Biochemist: A lone tryptophan sits on a loop of this site, alongside helices rich in lysine. The target is a winged helix family transcriptional regulator from an unclassified Mesorhizobium, possibly just one domain of it.

Its sequence is: MMDERDLIARLRADNATLREQVRQLEETLAPSSTAVPDDWGLTTKERRVYACLASRREATRAAIRQALHSDWHSDPPTENAVHVYISKLRKKLTPFGIAIVTVWAEGYRLHERRRTNPEQLPG

The starting minibinder, 69 residues long, is: SPDFERMSKAEILRFFADQLAEYHGDVTREDTREDIAATVADIAPEIAPMSPEGVVRYARGFVRHLNDN

Modelled complex:
């Protein structure tokens, strides 16, 4: 028969291992927040839209609308919200050399204008 | 707030362009003008089929979102 202290120690170690495995799975499955420098002056909704754009090669309008509406219990944003928040981000990102390019009828993509981003410029 | 109920769709689009220009500020930059024009170009086909009441709700939402902190 295993001593009660030994059994408790094993269960605590197993619990810690399982909690770490759950945390790792949650990070893999949960949408990740992209870190945004504080000096960009983005509001909470603007940060969510930027994270949506930064985590993808191309963000659909539906994905951006979802990012603006993170609380299922509030009213969903209208279609004009996407256009307005893209415009707000364009203004705030331009000083840092970041543009947002409209992708015909599908959505938006980030574009860096620095010399280290030649893949997004044909020729 | 403007009296959207008395405005045509064309007048409302012009109001959106003016509000975006005021928000962006530096309209002497070509990239700023292009961004404003792109936003208006995306909005125009959305409001074109709307009822008068729908356009008014859309315009009020535009102002609200533009002023949202």
């Amino acid at each position: 028969m295993m001593d009660e202290r030994d059994l408790i120690a094993r269960l605590r170690a197993d619990n810690a291992t399982l909690r770490e495995q759950v945390r790792q799975l949650e990070e893999t499955l949960a949408p990740s927040s992209t870190a945004v420098p504080d000096d960009w002056g983005l509001t909470t909704k603007e940060r969510r839209v930027y994270a949506c754009l930064a985590s993808r090669r191309e963000a659909t309008r539906a994905a951006i609308r979802q990012a603006l509406h993170s609380d299922w219990h509030s009213d969903p944003p209208t279609e004009n919200a996407v256009h307005v928040y893209i415009s707000k981000l364009r203004k705030k990102l331009t000083p840092f050399g970041i543009a947002i390019v409209t992708v015909w009828a599908e959505g938006y993509r980030l574009h860096e204008r620095r010399r280290t981003n030649p893949e997004q410029l044909p020729g | 707030s403007p009296d959207f109920e008395r405005m045509s769709k064309a007048e409302i689009l012009r109001f959106f362009a003016d509000q975006l220009a005021e928000y962006h500020g530096d309209v002497t930059r070509e990239d700023t003008r292009e961004d404003i024009a792109a936003t208006v170009a995306d909005i125009a086909p959305e409001i074109a089929p709307m009822s008068p009441e729908g356009v008014v709700r859309y315009a009020r939402g535009f102002v609200r979102h533009l002023n949202d902190n």

Structural biologist: Every structure and outcome here is a computed view of the interface, not a measurement.

Biochemist: In the binder's third helix, Tyr58 rests against target Asn80 and His65 against Ala81 and Val84, with backbone hydrogen bonds to Asn80 and Lys88, respectively. How does Tyr58Gly with His65Tyr compare with the start?

Structural biologist: It probably underperforms by a wide margin, and no reliable bound arrangement emerges. Glycine removes a packing ring and may loosen the helix, though either substitution could be responsible.

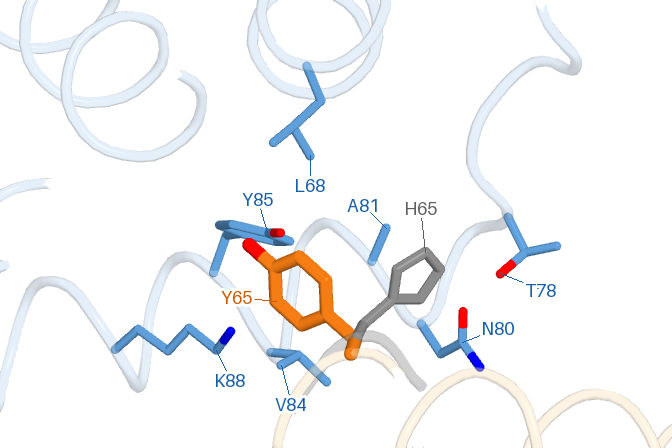
His65Tyr is overlaid on the earlier pose near target Ala81, Val84 and Lys88, with the old side chain gray, the new one orange and target residues blue. Each close-up shows one of several predicted models, with close polar atoms joined by dashes; a bond that most other predictions lack is treated as absent in the text.

Biochemist: Binder Asn67 only grazes target Lys88. What is the expected outcome of Asn67Asp?

Structural biologist: Probably unchanged binding, so we keep the starting design. Aspartate also just brushes Lys88, apparently too peripheral for its charge to matter.

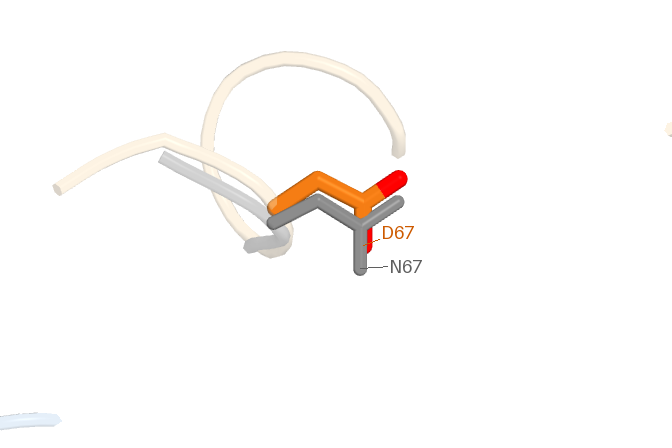
Asn67Asp is shown with no target residue near enough to draw.

Biochemist: Binder Leu66, like His65, touches target Val84 and bonds to Lys88 through its backbone, while the terminal Asn69 skims Thr43. Do His65Trp, Leu66Asp and Asn69Gln together reduce affinity?

Structural biologist: Yes, predicted affinity falls sharply, and the binder's placement becomes uncertain. A charge beside hydrophobic Val84 may be costly, as may tryptophan's bulk.

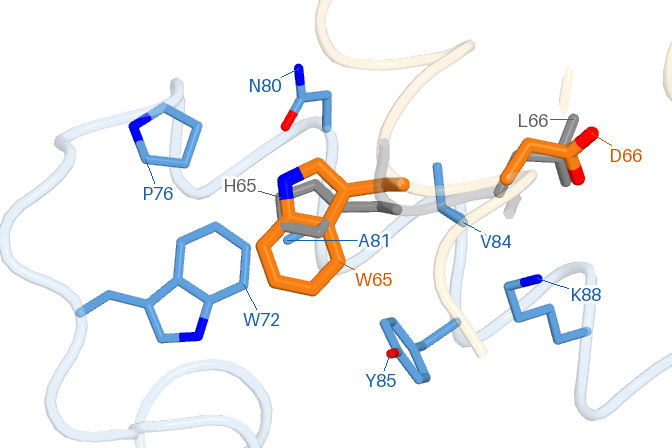
His65Trp and Leu66Asp appear with target Ala81, Val84 and Lys88.

Biochemist: Tyr23, in the binder's first helix, lies against target Lys88 and Lys91, its backbone bonding to the latter. Thr39, in the second, lightly touches His83, Ser87 and Arg90. Any benefit from Tyr23Phe with Thr39Ile?

Structural biologist: None. The pair is a predicted liability, with no trustworthy pose. Each substitution removes a hydroxyl, which may suit this polar surface poorly.

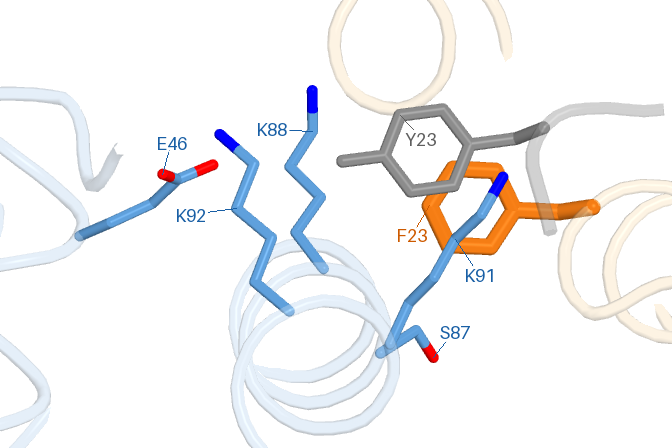
Tyr23Phe is shown with target Ser87, Lys88 and Lys91.

Biochemist: Binder Asp35, in the second helix, forms a salt bridge with target Arg90. How is binding affected by Asp35Asn plus Tyr23Asp, which replaces that ring against the lysines?

Structural biologist: Positively, in the prediction, and both carry forward. Asp23 keeps the backbone bond to Lys91, while Asn35 still rests on Arg90 and hydrogen bonds to Thr94. Binder Asp31 now meets Thr94 too, and binder Asp42 gains a salt bridge with Arg90 and packing against Tyr108. Neutralizing position 35 may free Arg90 for a better partner, but the two substitutions aren't separated.

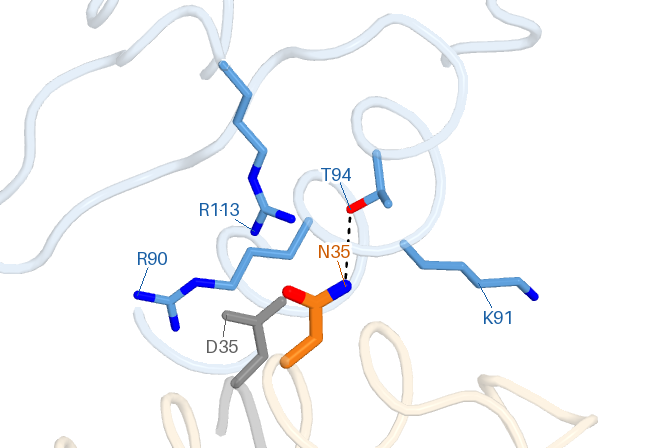
Asp35Asn is shown with target Arg90, Lys91 and Thr94.

Biochemist: Binder His24 now leans on target Lys91, and Tyr58 still holds Asn80. How does His24Lys with Tyr58Gln compare with the best design so far?

Structural biologist: It probably underperforms badly, and its contacts can't be assigned. Lys24 could repel Lys91, and glutamine may be a poor replacement for the aromatic surface at position 58.

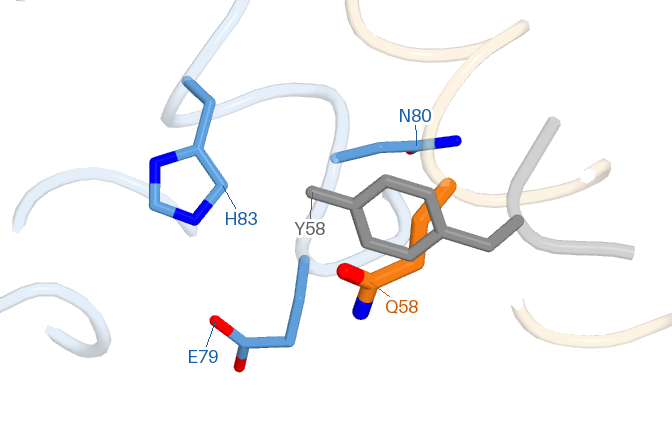
Tyr58Gln is overlaid on the earlier pose near target Glu79, Asn80 and His83.

Biochemist: Binder Glu46, in the second helix, touches target His83 close to the similarly charged Glu79. Phe62, in the third, covers Val84. What should we expect from Glu46Asp with Phe62Arg?

Structural biologist: Probably much weaker binding, with no dependable pose. Arginine plausibly spoils the hydrophobic contact with Val84, while aspartate retains the negative charge near Glu79.

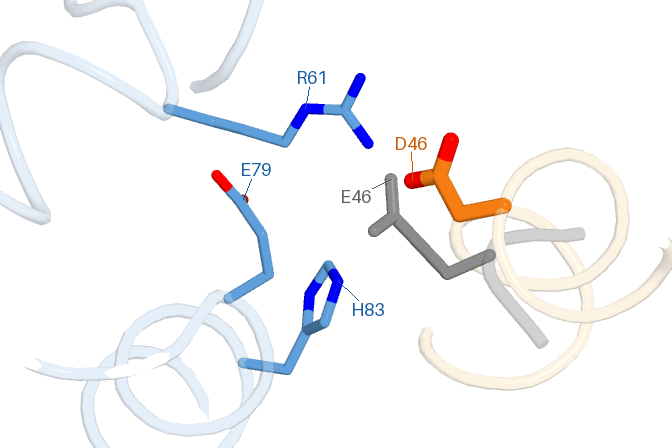
Glu46Asp is overlaid on the earlier pose near target Arg61, Glu79 and His83.

Biochemist: Binder Ile43 joins Glu46 against target His83, and Asn35 engages Arg90 and Thr94. Does combining Asn35Trp, Ile43Met and Glu46Pro reduce affinity?

Structural biologist: Yes, a large drop is predicted, and the docking is unresolved. Tryptophan cannot reproduce asparagine's compact hydrogen bonding, and proline may distort the second helix, but I can't single out a cause.

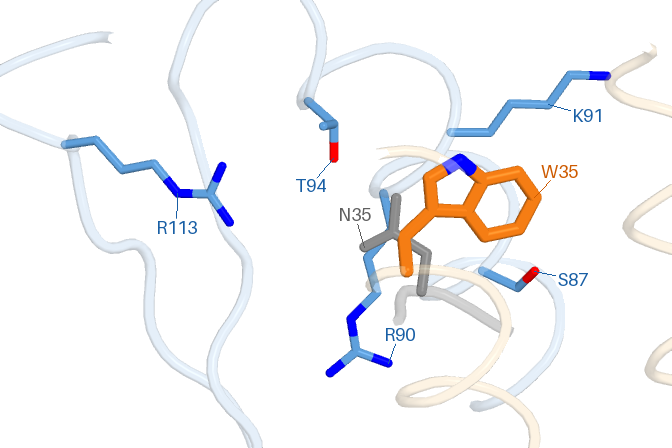
Asn35Trp appears with target Arg90, Lys91 and Thr94.

Biochemist: Return to binder His24, against target Lys91, and Leu66, against Val84. Any benefit from His24Tyr with Leu66His?

Structural biologist: No predicted benefit and no harm, so neither is kept. Tyr24 rests on Lys91 and hydrogen bonds to its backbone, and binder Asp23 gains a salt bridge to that lysine. His66 keeps the backbone bond to Lys88 but loses Val84. The gains and the loss may cancel.

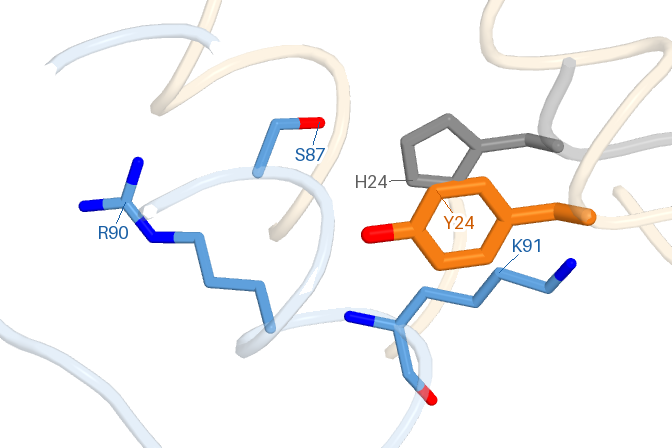
His24Tyr is shown with target Ser87, Arg90 and Lys91.

Biochemist: Glu34, in the binder's second helix, hardly reaches target Arg113. How is binding affected by Glu34Arg alone?

Structural biologist: Very negatively, by prediction, with no convincing complex. The likely reason is repulsion between the arginines, since charges can act without close packing.

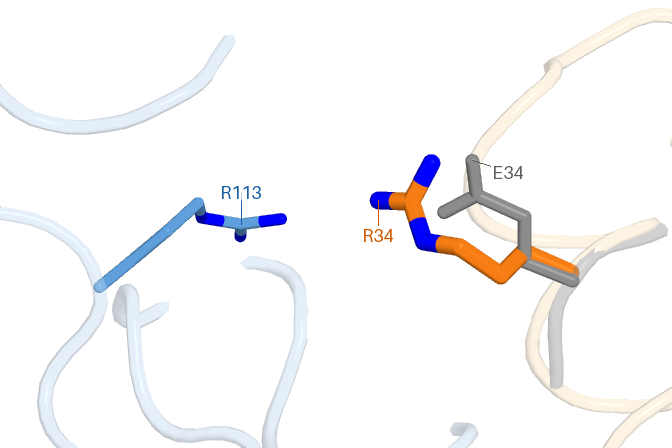
Glu34Arg is shown with target Arg113.

Biochemist: Binder Thr39 now sits against target Ser87 and hydrogen bonds to Arg90, a helical turn from Asn35 and its bond to Thr94. How does Asn35Asp with Thr39Tyr compare with the best design so far?

Structural biologist: This mutant probably falls far short, and it has no settled pose. The starting design accommodates Asp35, so I suspect tyrosine crowds the space by Ser87. Restoring the charge could also undo the rearrangement around Arg90.

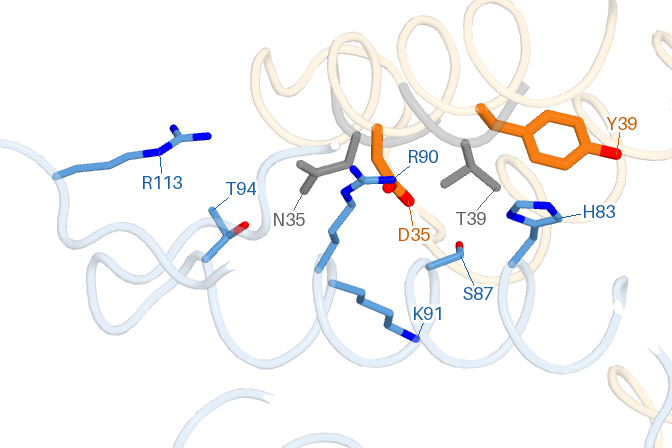
Asn35Asp and Thr39Tyr are overlaid on the earlier pose near target Ser87, Arg90 and Thr94.

Biochemist: Binder Asp42 pairs with target Arg90 and both touches and hydrogen bonds to Thr102 and Tyr108 on the strands. Glu46 still meets His83. What is expected from Asp42Leu with Glu46Ser?

Structural biologist: Probably greatly diminished binding, with no clear placement. Leucine can make none of aspartate's polar bonds, which seems the main problem, though serine may also lose contact with His83.

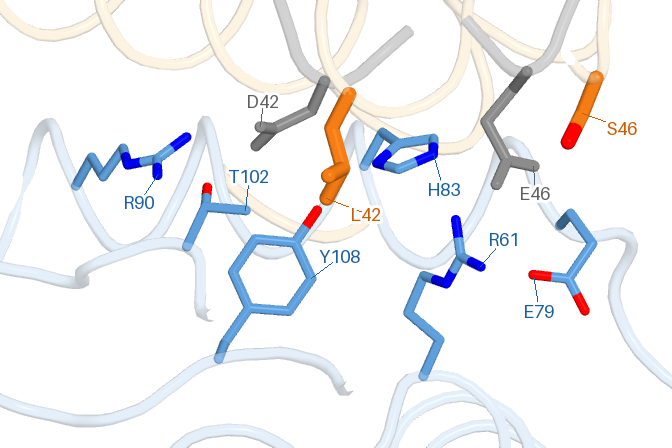
Asp42Leu and Glu46Ser are overlaid on the earlier pose near target His83, Arg90, Thr102 and Tyr108.

Biochemist: The next mutant combines Asp42Leu with Glu34Asp, near target Arg113, and His65Lys, whose histidine lies across target Asn80, Ala81 and Val84. Does that reduce affinity?

Structural biologist: Yes, computed affinity is far lower, and the interface is again undefined. Losing Asp42 is the shared suspect, although a shorter acid at 34 or a lysine at 65 could contribute.

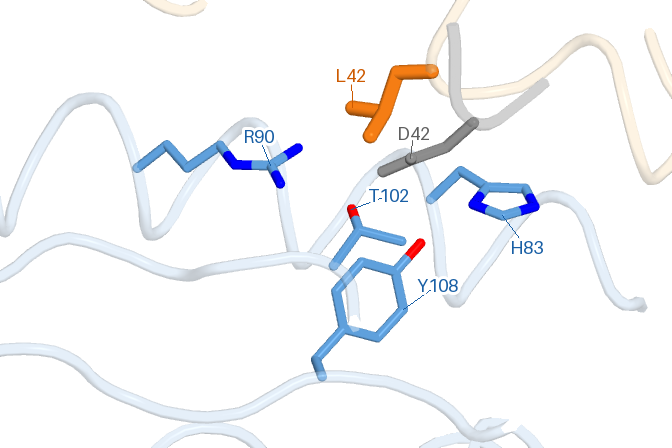
Asp42Leu is overlaid on the earlier pose near target Arg90, Thr102 and Tyr108.

Biochemist: Leu20, in the binder's first helix, just brushes target Ser87. Any benefit from Leu20Ile?

Structural biologist: Yes, a predicted benefit, making this the best design so far. Ile20 remains marginal to the interface, but binder His24 gains a hydrogen bond to the backbone of Ser87. The different branching may adjust how the helix sits, since its own contacts don't explain the gain.

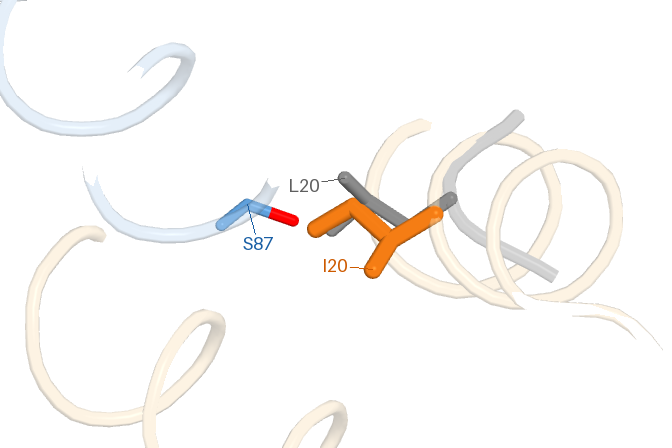
Leu20Ile is shown with target Ser87.

Biochemist: Binder Asp42 still links target Arg90, Thr102 and Tyr108. How is binding affected by Asp42Ala alone?

Structural biologist: Negatively, with a large predicted loss and no reliable pose. This isolates position 42. Alanine is unlikely to crowd anything, so the missing carboxylate is the likely cause, consistent with both leucine mutants.

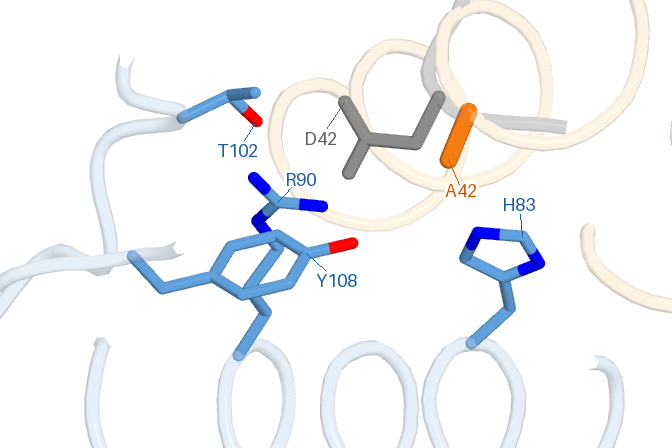
Asp42Ala is overlaid on the earlier pose near target Arg90, Thr102 and Tyr108.

Biochemist: Binder Glu30, in the second helix, and Met50, in a loop, have no persistent target contact. Glu46 remains against His83 and near Glu79. How do Glu30Pro, Glu46Tyr and Met50Leu together compare with the best design so far?

Structural biologist: They probably outperform it, and all three are kept. Tyr46 lies against both Glu79 and His83, and binder Tyr58 now reaches His83 too. Trading charge repulsion for aromatic packing is a plausible explanation, though the other substitutions may help through the binder's fold.

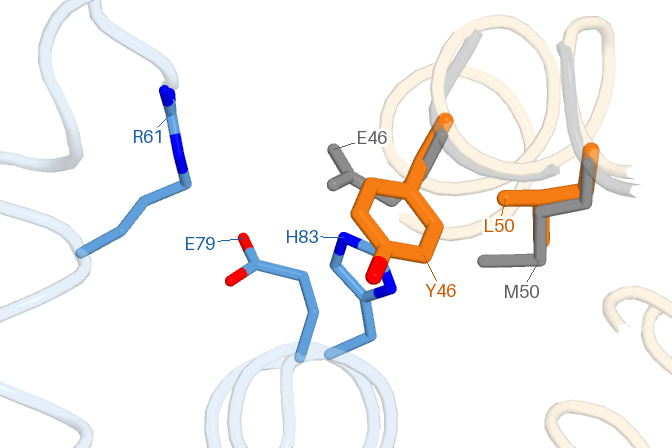
Glu46Tyr and Met50Leu appear with target Arg61, Glu79 and His83.

Biochemist: Binder Asn35 now rests on target Arg90 and hydrogen bonds to its backbone and to Thr94. What is the expected outcome of Asn35Leu?

Structural biologist: Probably much weaker binding, so asparagine stays. Leucine touches both residues but bonds to neither. Elsewhere, binder His24 loses its bond to Ser87, Thr39 its bond to Arg90, and Asp31 its contact with Thr94. Asparagine's amide seems to keep the surrounding network aligned.

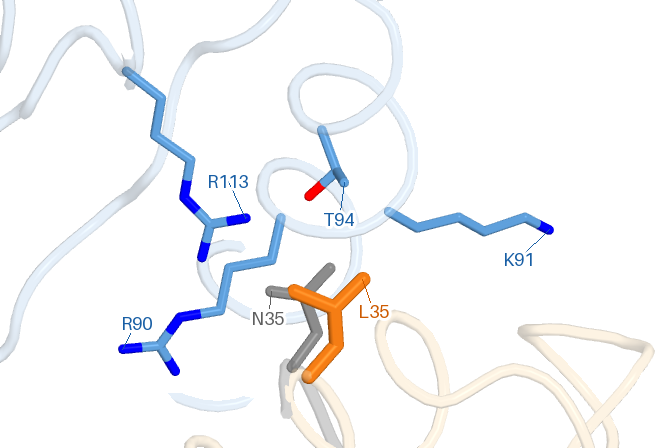
Asn35Leu is shown with target Arg90, Lys91 and Thr94.

Biochemist: Which design is best overall?

Structural biologist: The one carrying Leu20Ile, Tyr23Asp, Glu30Pro, Asp35Asn, Glu46Tyr and Met50Leu. It is predicted to bind far better than the start, with a confidently modelled interface.

Its sequence is: SPDFERMSKAEILRFFADQIAEDHGDVTRPDTRENIAATVADIAPYIAPLSPEGVVRYARGFVRHLNDN

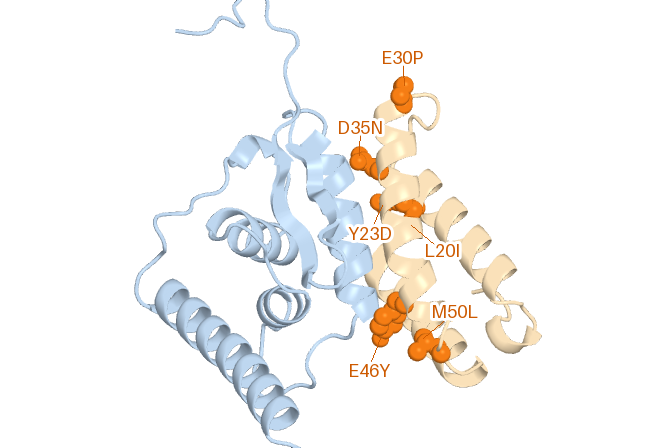
The final complex has the target in pale blue and the binder in pale orange, with side chains that differ from the start as orange spheres.

Biochemist: So what does this target want from a binder?

Structural biologist: The predictions favor a precise polar network on the binder's second helix. Single substitutions give the clearest support to Asp42, whose carboxylate joins target Arg90, Thr102 and Tyr108, and Asn35, whose amide links Arg90's backbone and Thr94. They also favor glutamate over arginine at binder position 34, which ends up in a salt bridge with Arg113. A small polar residue at 39 appears to suit the space by Ser87 and Arg90.

Around target Glu79, Asn80 and His83, they favor aromatic rings at binder positions 46 and 58, supported by Ile43. Binder Phe62, His65 and Leu66 cover Val84, while Asp23 and His24 hold Lys91. These preferences are less certain because they come from combined substitutions.

The predictions argue against replacing the polar anchors with hydrophobic residues or pointing positive charges at the target's basic side chains. More tentatively, they discourage putting a charge against Val84 or removing the ring at binder position 58.